The target is acyl-[acyl-carrier-protein]--UDP-N-acetylglucosamine O-acyltransferase from Planctomycetales, or possibly one domain of it.

Target sequence: MATYIADSAVVDPRAEIAEDVHIGPFCVIGPHVTIGRGTRLENSVTVMGHVTIGEENHLFPHTVIGGHPGS

Starting minibinder: MYFELIKIDNKEENIVITAIVKRSEVKSLEEVRQAVRSSFESNLRMNKVKPKDVDFTIDVSDKGDYVRVLITIPKASLPAGGAAAGFAFNQ

The predicted pose of the binder on its target:
């Protein structure tokens, strides 16, 4: 299966996205993120910082992982 | 607090989340445990999952230069559909 990335998602080209990944609408994926095969991100998921998401994970809508303190 | 590294692994029986924070940013291990618990439970409630229905554990270890957080979530306690825990480490 091929990876799906919604048109409204912003995925940094340096991120490592495996096959069969689903990235829903309005997701934001930073440059130091790896997402494993078969993982599904629901809408509005933000992943920033140094984050590795393995295979076959399912992240709820509006999940925020990583990032910097509000500076 | 800022997590330097976050890893989420979907294993056979558990979802295992590993996170690392610089020791200099931590006043106490209990502070880290409570912050992580609060964030995890908030995300569950946002998604209409009652925290009491999810049987998770949080292990916080002082490794000298850093503190390691290990969250273990039995998949049997999660909503149907094979969902990994969707939760946030808020910034």
């Amino acid at each position: 299966m091929a990876t799906y990335i919604a048109d409204s998602a912003v995925v940094d080209p340096r991120a490592e996205i495996a096959e069969d990944v689903h990235i829903g609408p309005f997701c934001v994926i930073g440059p130091h993120v790896t997402i494993g095969r078969g993982t599904r991100l629901e809408n509005s998921v933000t992943v920033m910082g140094h984050v590795t998401i393995g295979e076959e994970n399912h992240l709820f809508p509006h999940t925020v992982i990583g990032g910097h303190p509000g500076s | 607090m800022y997590f330097e590294l976050i890893k989420i692994d979907n294993k056979e029986e558990n979802i295992v989340i590993t996170a690392i924070v610089k020791r200099s940013e931590v006043k106490s291990l209990e502070e880290v445990r409570q912050a992580v618990r609060s964030s995890f439970e908030s995300n569950l409630r946002m998604n209409k999952v009652k925290p009491k229905d999810v049987d998770f554990t949080i292990d916080v270890s002082d490794k000298g230069d850093y503190v390691r957080v290990l969250i273990t979530i039995p998949k049997a306690s999660l909503p149907a559909g094979g969902a990994a825990a969707g939760f946030a480490f808020n910034q």

The site centres on a short target strand, H50 to I53, and the loops that follow it. All effects on binding described here, like the structures, are computed rather than measured in a laboratory. Each mutant changes one binder residue and is compared with the template, the best design so far.

## Mutant 1: E4R

Binder E4, in the first strand, only grazes target H50. What does reversing its charge with E4R do?

Predicted binding is greatly reduced, and the binder can no longer be placed reliably. So faint a contact does not explain the loss.

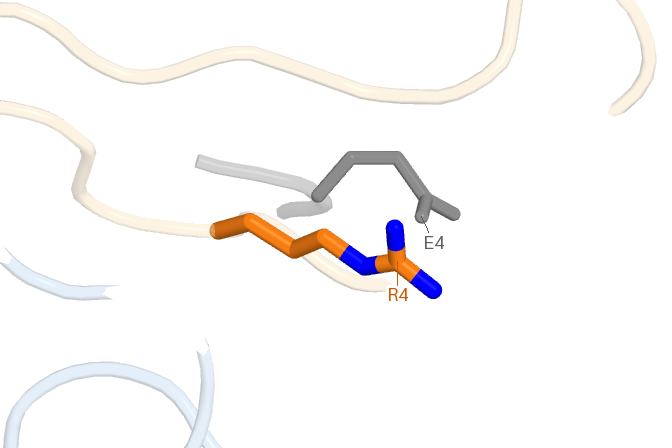
E4R laid onto the template's pose, with the old side chain gray and the new one orange; target residues, blue in close-ups, are too distant to appear. In every panel, a dashed line is a polar contact in that particular model; the text follows the consensus of the predictions, so the two can differ.

## Mutant 2: A88P

Binder loop residue A88 rests against target V64. How does A88P fare?

The modelled interface deteriorates sharply, leaving no dependable arrangement. Proline restricts the backbone and lacks an amide hydrogen, which may stop the loop from lying along the target.

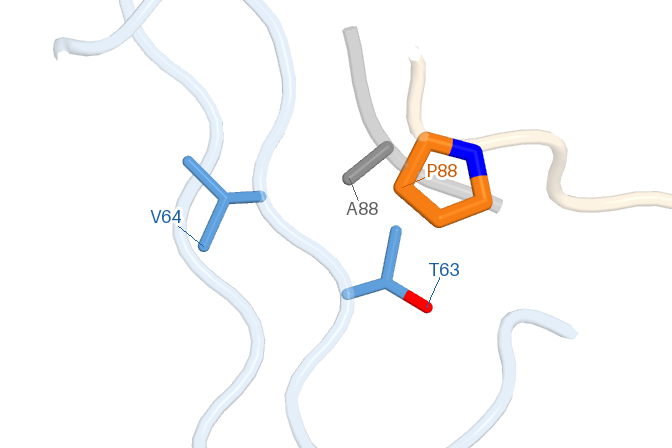
A88P with target T63 and V64.

## Mutant 3: I8Y

In the binder's first strand, I8 forms backbone hydrogen bonds with target T52 and G54 and touches I53. What follows from I8Y?

The mutation is computed to be strongly unfavorable. Tyrosine keeps those contacts, reaches target I65 and adds a backbone hydrogen bond to N57, but binder Y2, L5 and V49 lose target H68, H50 and F60, respectively. The bulky ring probably shifts the rest of the binder.

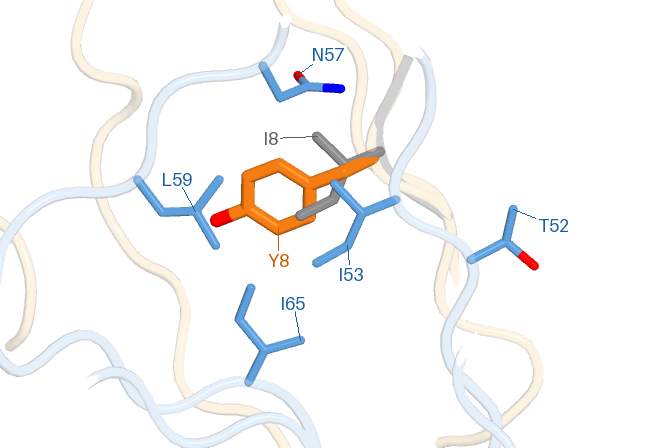
I8Y with target T52, I53, N57, L59 and I65.

## Mutant 4: G86A

Binder loop residue G86 brushes target H58, L59, F60 and T63. What does the added methyl group of G86A do?

Predicted binding is essentially unchanged, and the template stays. Alanine meets target N57 and L59 and pairs with the H58 backbone, while binder A83 loses its contact with target H58. These changes may cancel.

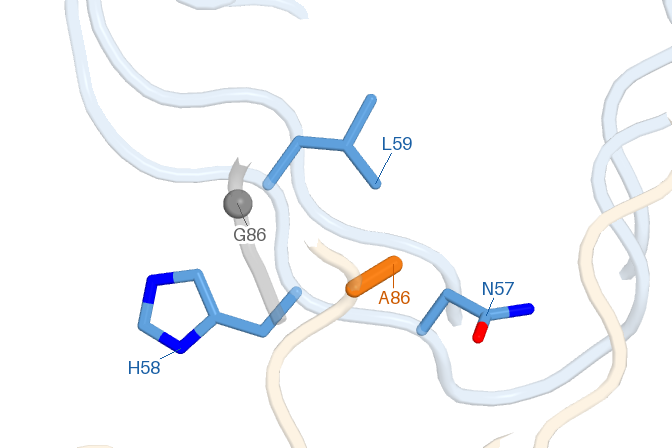
G86A with target N57, H58 and L59, the template laid onto the new pose.

## Mutant 5: L44T

L44, in the binder's first helix, has no consistent target contact. Does L44T matter?

It is expected to reduce affinity greatly, and no reliable complex emerges. Interface contacts offer no explanation, though a small, beta-branched threonine may weaken the helix or its packing.

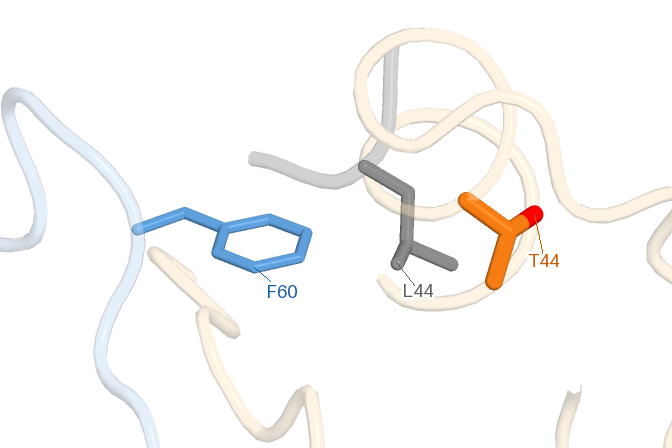
L44T with target F60.

## Mutant 6: I6H

Binder strand residue I6 pairs its backbone with target H50 and T52 and nestles against V51 and I65. What happens with I6H?

Predicted binding falls steeply, and the binder's position becomes uncertain. A flat, polar ring probably suits this hydrophobic patch poorly.

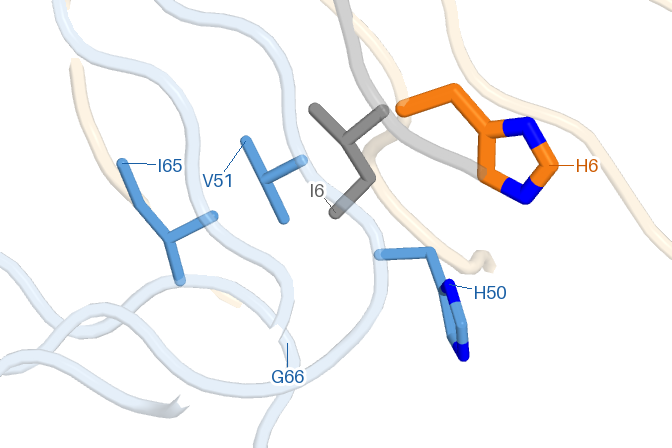
I6H with target H50, V51, I65 and G66.

## Mutant 7: A84I

Binder loop residue A84 shares a backbone hydrogen bond with target H58. How does the bulkier A84I compare?

The modelled interface is about as good as before, so the mutation is not kept. Isoleucine retains that bond, adds another to the target F60 backbone and touches L59. Binder A83 gains target F60, but binder L5 loses target H50, perhaps offsetting the gains.

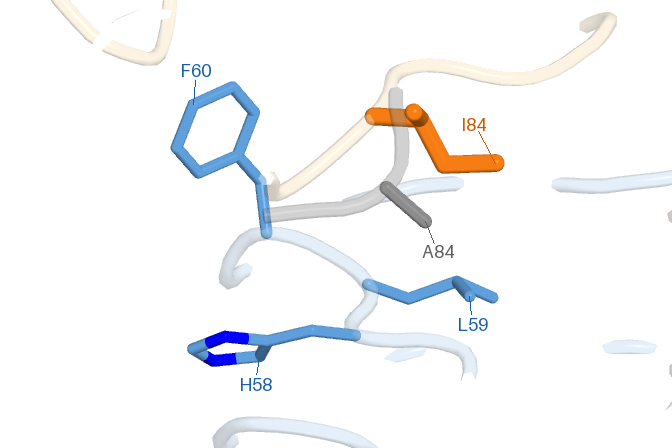
A84I with target H58, L59 and F60, the template laid onto the new pose.

## Mutant 8: I6D

What if I6D places a carboxylate where binder I6 meets target V51 and I65?

This is computed to be highly unfavorable, with no trustworthy placement. Burying a charge is costly, and together with I6H the result suggests that this position needs a nonpolar side chain.

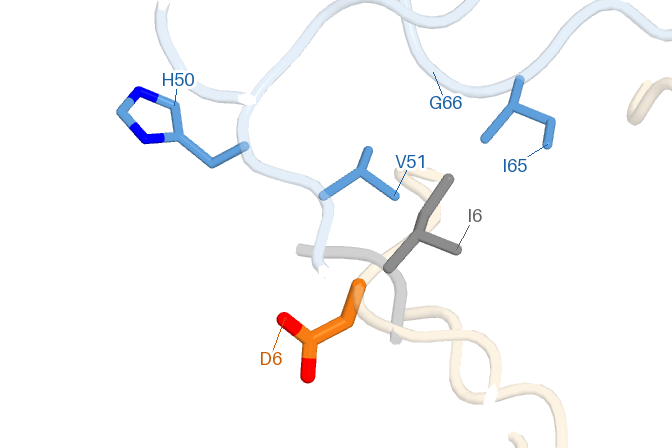
I6D with target H50, V51, I65 and G66.

## Mutant 9: F87H

Binder loop residue F87 lightly contacts target V64 and I65. What comes of F87H, a smaller, more polar ring?

Predicted binding is much reduced, and the complex is poorly defined. The light contacts hardly account for this; phenylalanine may help organize the binder's own loop.

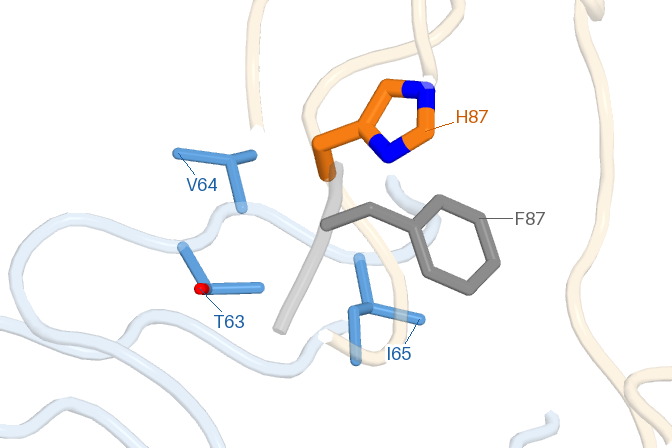
F87H laid onto the template's pose, with target T63, V64 and I65.

## Mutant 10: N47R

On the binder helix, N47 lies against target F60. What is the effect of N47R?

The modelled interface deteriorates severely, and no arrangement is convincing. Arginine may be too long, or too strongly charged, for the space beside the ring.

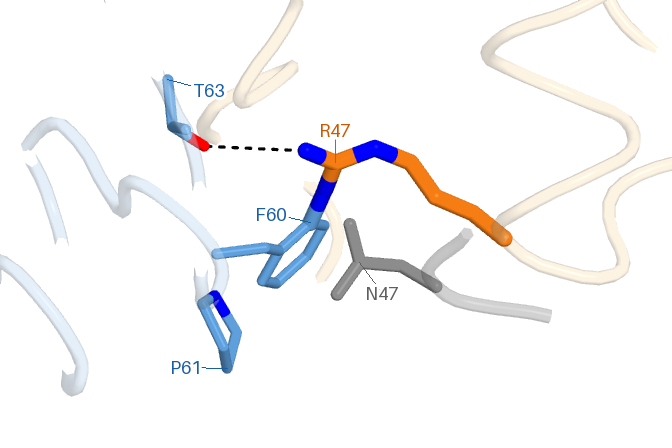
N47R with target F60, P61 and T63.

## Mutant 11: A88D

How does the design respond when A88D puts a charge where binder A88 touches target V64?

A large reduction in affinity is expected, and the binder finds no clear position. Aspartate probably pairs badly with nonpolar valine. Taken with A88P, this suggests a need for a small, uncharged residue with an ordinary backbone.

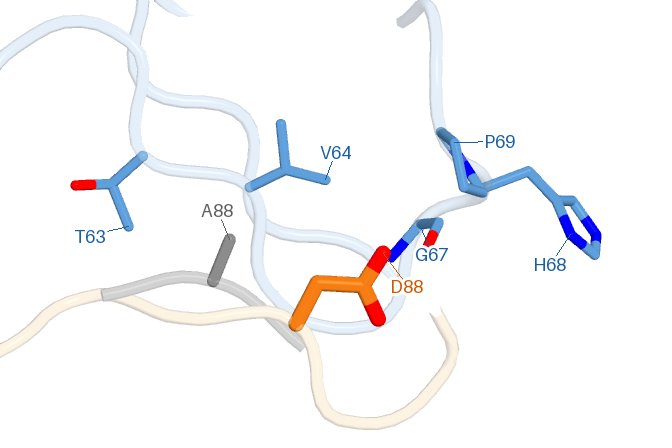
A88D with target T63, V64, G67, H68 and P69.

## Mutant 12: A83Q

Binder loop residue A83 leans on target H58. What does the longer, polar side chain of A83Q do?

It is expected to enhance affinity, and this mutant becomes the template. Glutamine touches target N57 as well as H58 and pairs with the H58 backbone. New backbone hydrogen bonds also link binder G81 to target H58 and binder F87 to target V64, suggesting that the whole loop settles more closely.

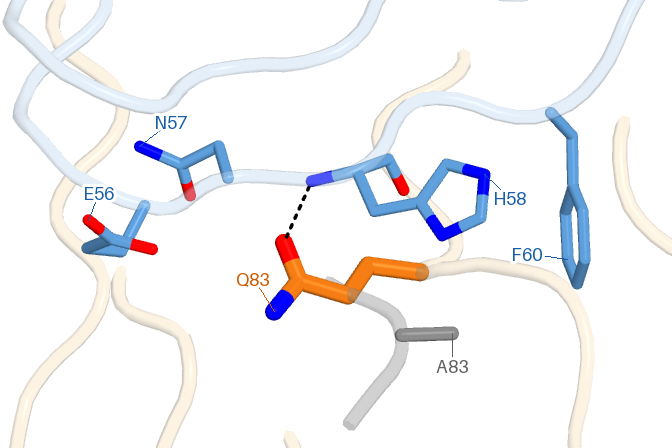
A83Q with target E56, N57, H58 and F60.

## Mutant 13: E4K

In the new template, binder E4 still just skims target H50. How does E4K fare?

Predicted binding drops sharply, without a credible placement. Contacts again give no explanation, but the similar results for lysine and arginine suggest that losing the acid or adding positive charge is costly here.

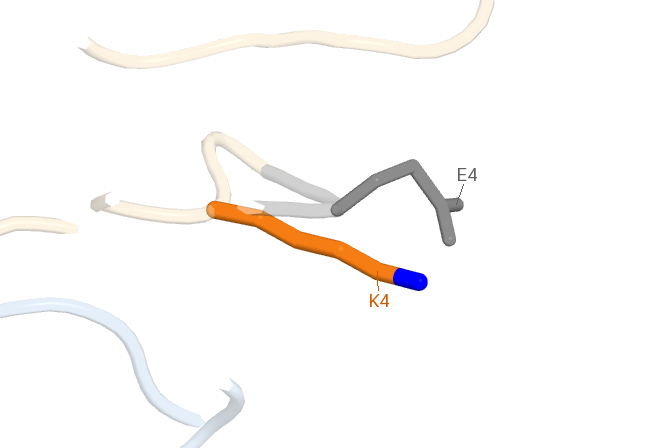
E4K laid onto the template's pose, with no target residue near enough to draw.

## Mutant 14: L44Y

Binder L44 now sits just within reach of target F60. What happens when L44Y supplies an aromatic ring?

The mutation is computed to be very unfavorable. Tyrosine does press against target F60, while binder Y2 gains a hydrogen bond to the target G67 backbone. However, binder L5 trades target H50 for I65, and binder I6 loses its bond to target H50 and its contact with V51. Considering L44T too, leucine may be the size that keeps helix and strand aligned.

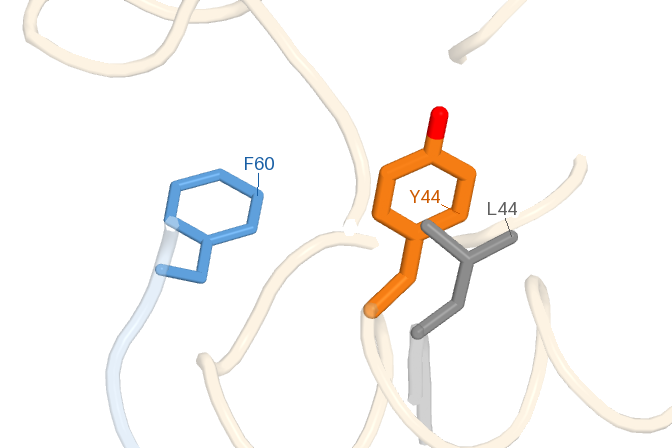
L44Y with target F60.

## Mutant 15: A84Q

With Q83 beside it, binder A84 touches target F60. What does a second glutamine, A84Q, bring?

The modelled interface deteriorates. The new residue contacts and hydrogen-bonds to target N57 and pairs with the H58 and F60 backbones. Binder Q83 and A85 gain target F60, but Q83 loses its backbone bond to target H58. The glutamines may compete for the same stretch, a conflict that A84I did not face.

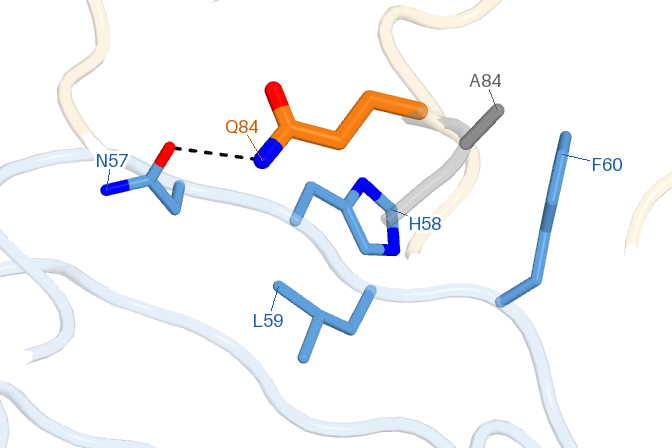
A84Q with target N57, H58, L59 and F60.

## Mutant 16: A85F

Binder loop residue A85 sits against target L59. How does the much larger A85F compare?

Predicted binding is reduced. The ring meets target F60 instead, and binder Q83 also gains that contact. Meanwhile, binder V49 loses target F60, and the hydrogen bonds from binder N47 to target P61 and binder G81 to target H58 disappear. Crowding around F60 is a plausible cause.

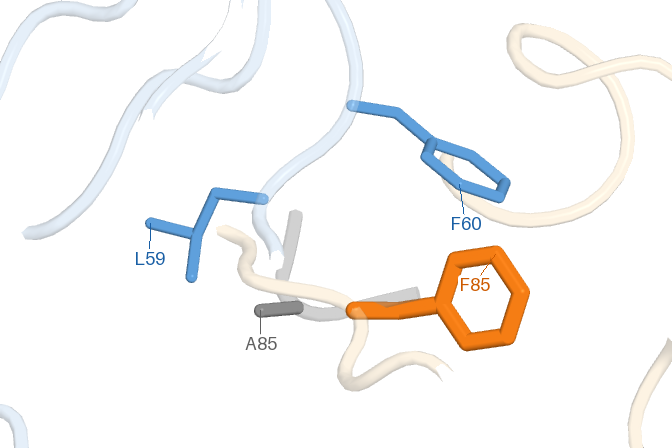
A85F with target L59 and F60.

## Mutant 17: N43I

Binder helix residue N43 hydrogen-bonds to target T63. What results from the nonpolar N43I?

Affinity is expected to fall greatly, and the binder's placement becomes unreliable. Isoleucine's side chain cannot form that bond, which likely helps position the helix.

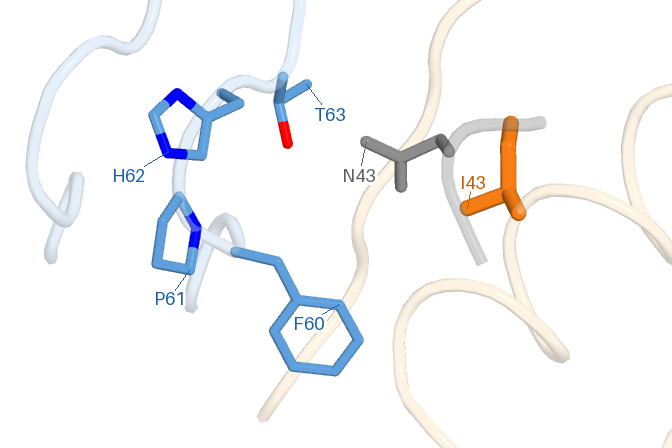
N43I with target F60, P61, H62 and T63.

## Mutant 18: S38E

S38, on the same binder helix, makes no lasting contact with the target. Does S38E matter?

It is computed to be favorable and joins A83Q in the template. Glutamate has no persistent target contact either, so the interface does not explain the gain. Its greater helix propensity or its charge may contribute.

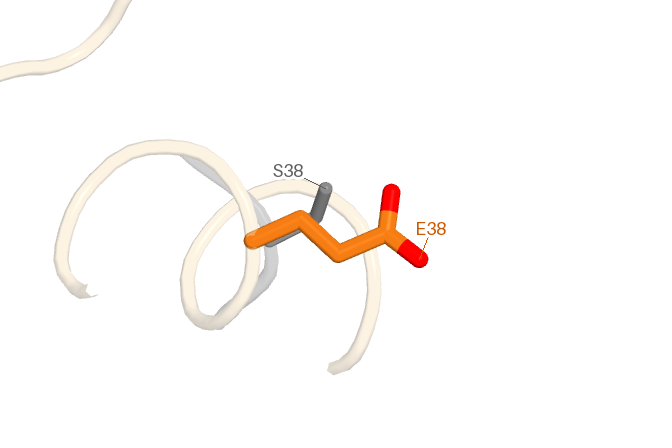
S38E, with no target residue near enough to draw.

## Mutant 19: G86A

Binder G86 now only grazes target T63 and V64. What does G86A do in this setting?

Predicted binding is reduced. Alanine makes the same faint contacts and binder Y2 gains target H68, which leaves the loss unexplained. Since G86A is neutral in the starting design, the resettled loop may depend more on glycine's flexibility.

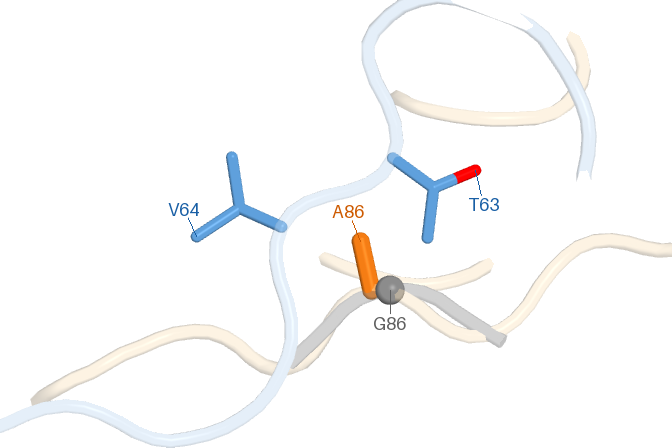
G86A with target T63 and V64.

## The resulting design

The best design carries S38E and A83Q. Its predicted binding is far better than that of the starting design, and its interface is modelled with confidence.

Final sequence: MYFELIKIDNKEENIVITAIVKRSEVKSLEEVRQAVRESFESNLRMNKVKPKDVDFTIDVSDKGDYVRVLITIPKASLPAGGQAAGFAFNQ

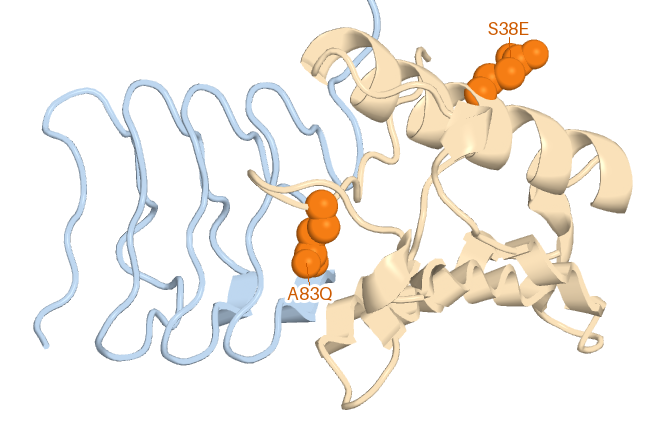
The final complex, with the target pale blue, the binder pale orange and the S38E and A83Q side chains as orange spheres.

## What this target wants

The predictions favor a binder that pairs with the target's backbone in two stretches. Binder I6 and I8 bond along target H50 to G54, while their aliphatic side chains cover V51, I53 and I65. In the binder loop, Q83 bonds to target N57, H58 and F60, and F87 pairs with the target V64 backbone. The binder helix adds compact polar side chains, with N43 bonding to target T63 and N47 to the target P61 backbone.

Elsewhere in the binder, the predictions favor small residues at 84, 85, 86 and 88 once Q83 is present, along with leucine at 44, phenylalanine at 87 and glutamate at 4 and 38. They disfavor polar residues at 6, positive charge at 4 or 47, isoleucine at 43, and proline or aspartate at 88. The aromatic rings tried at 8, 44 and 85 are also disfavored, each making a new local contact while others are lost across the interface.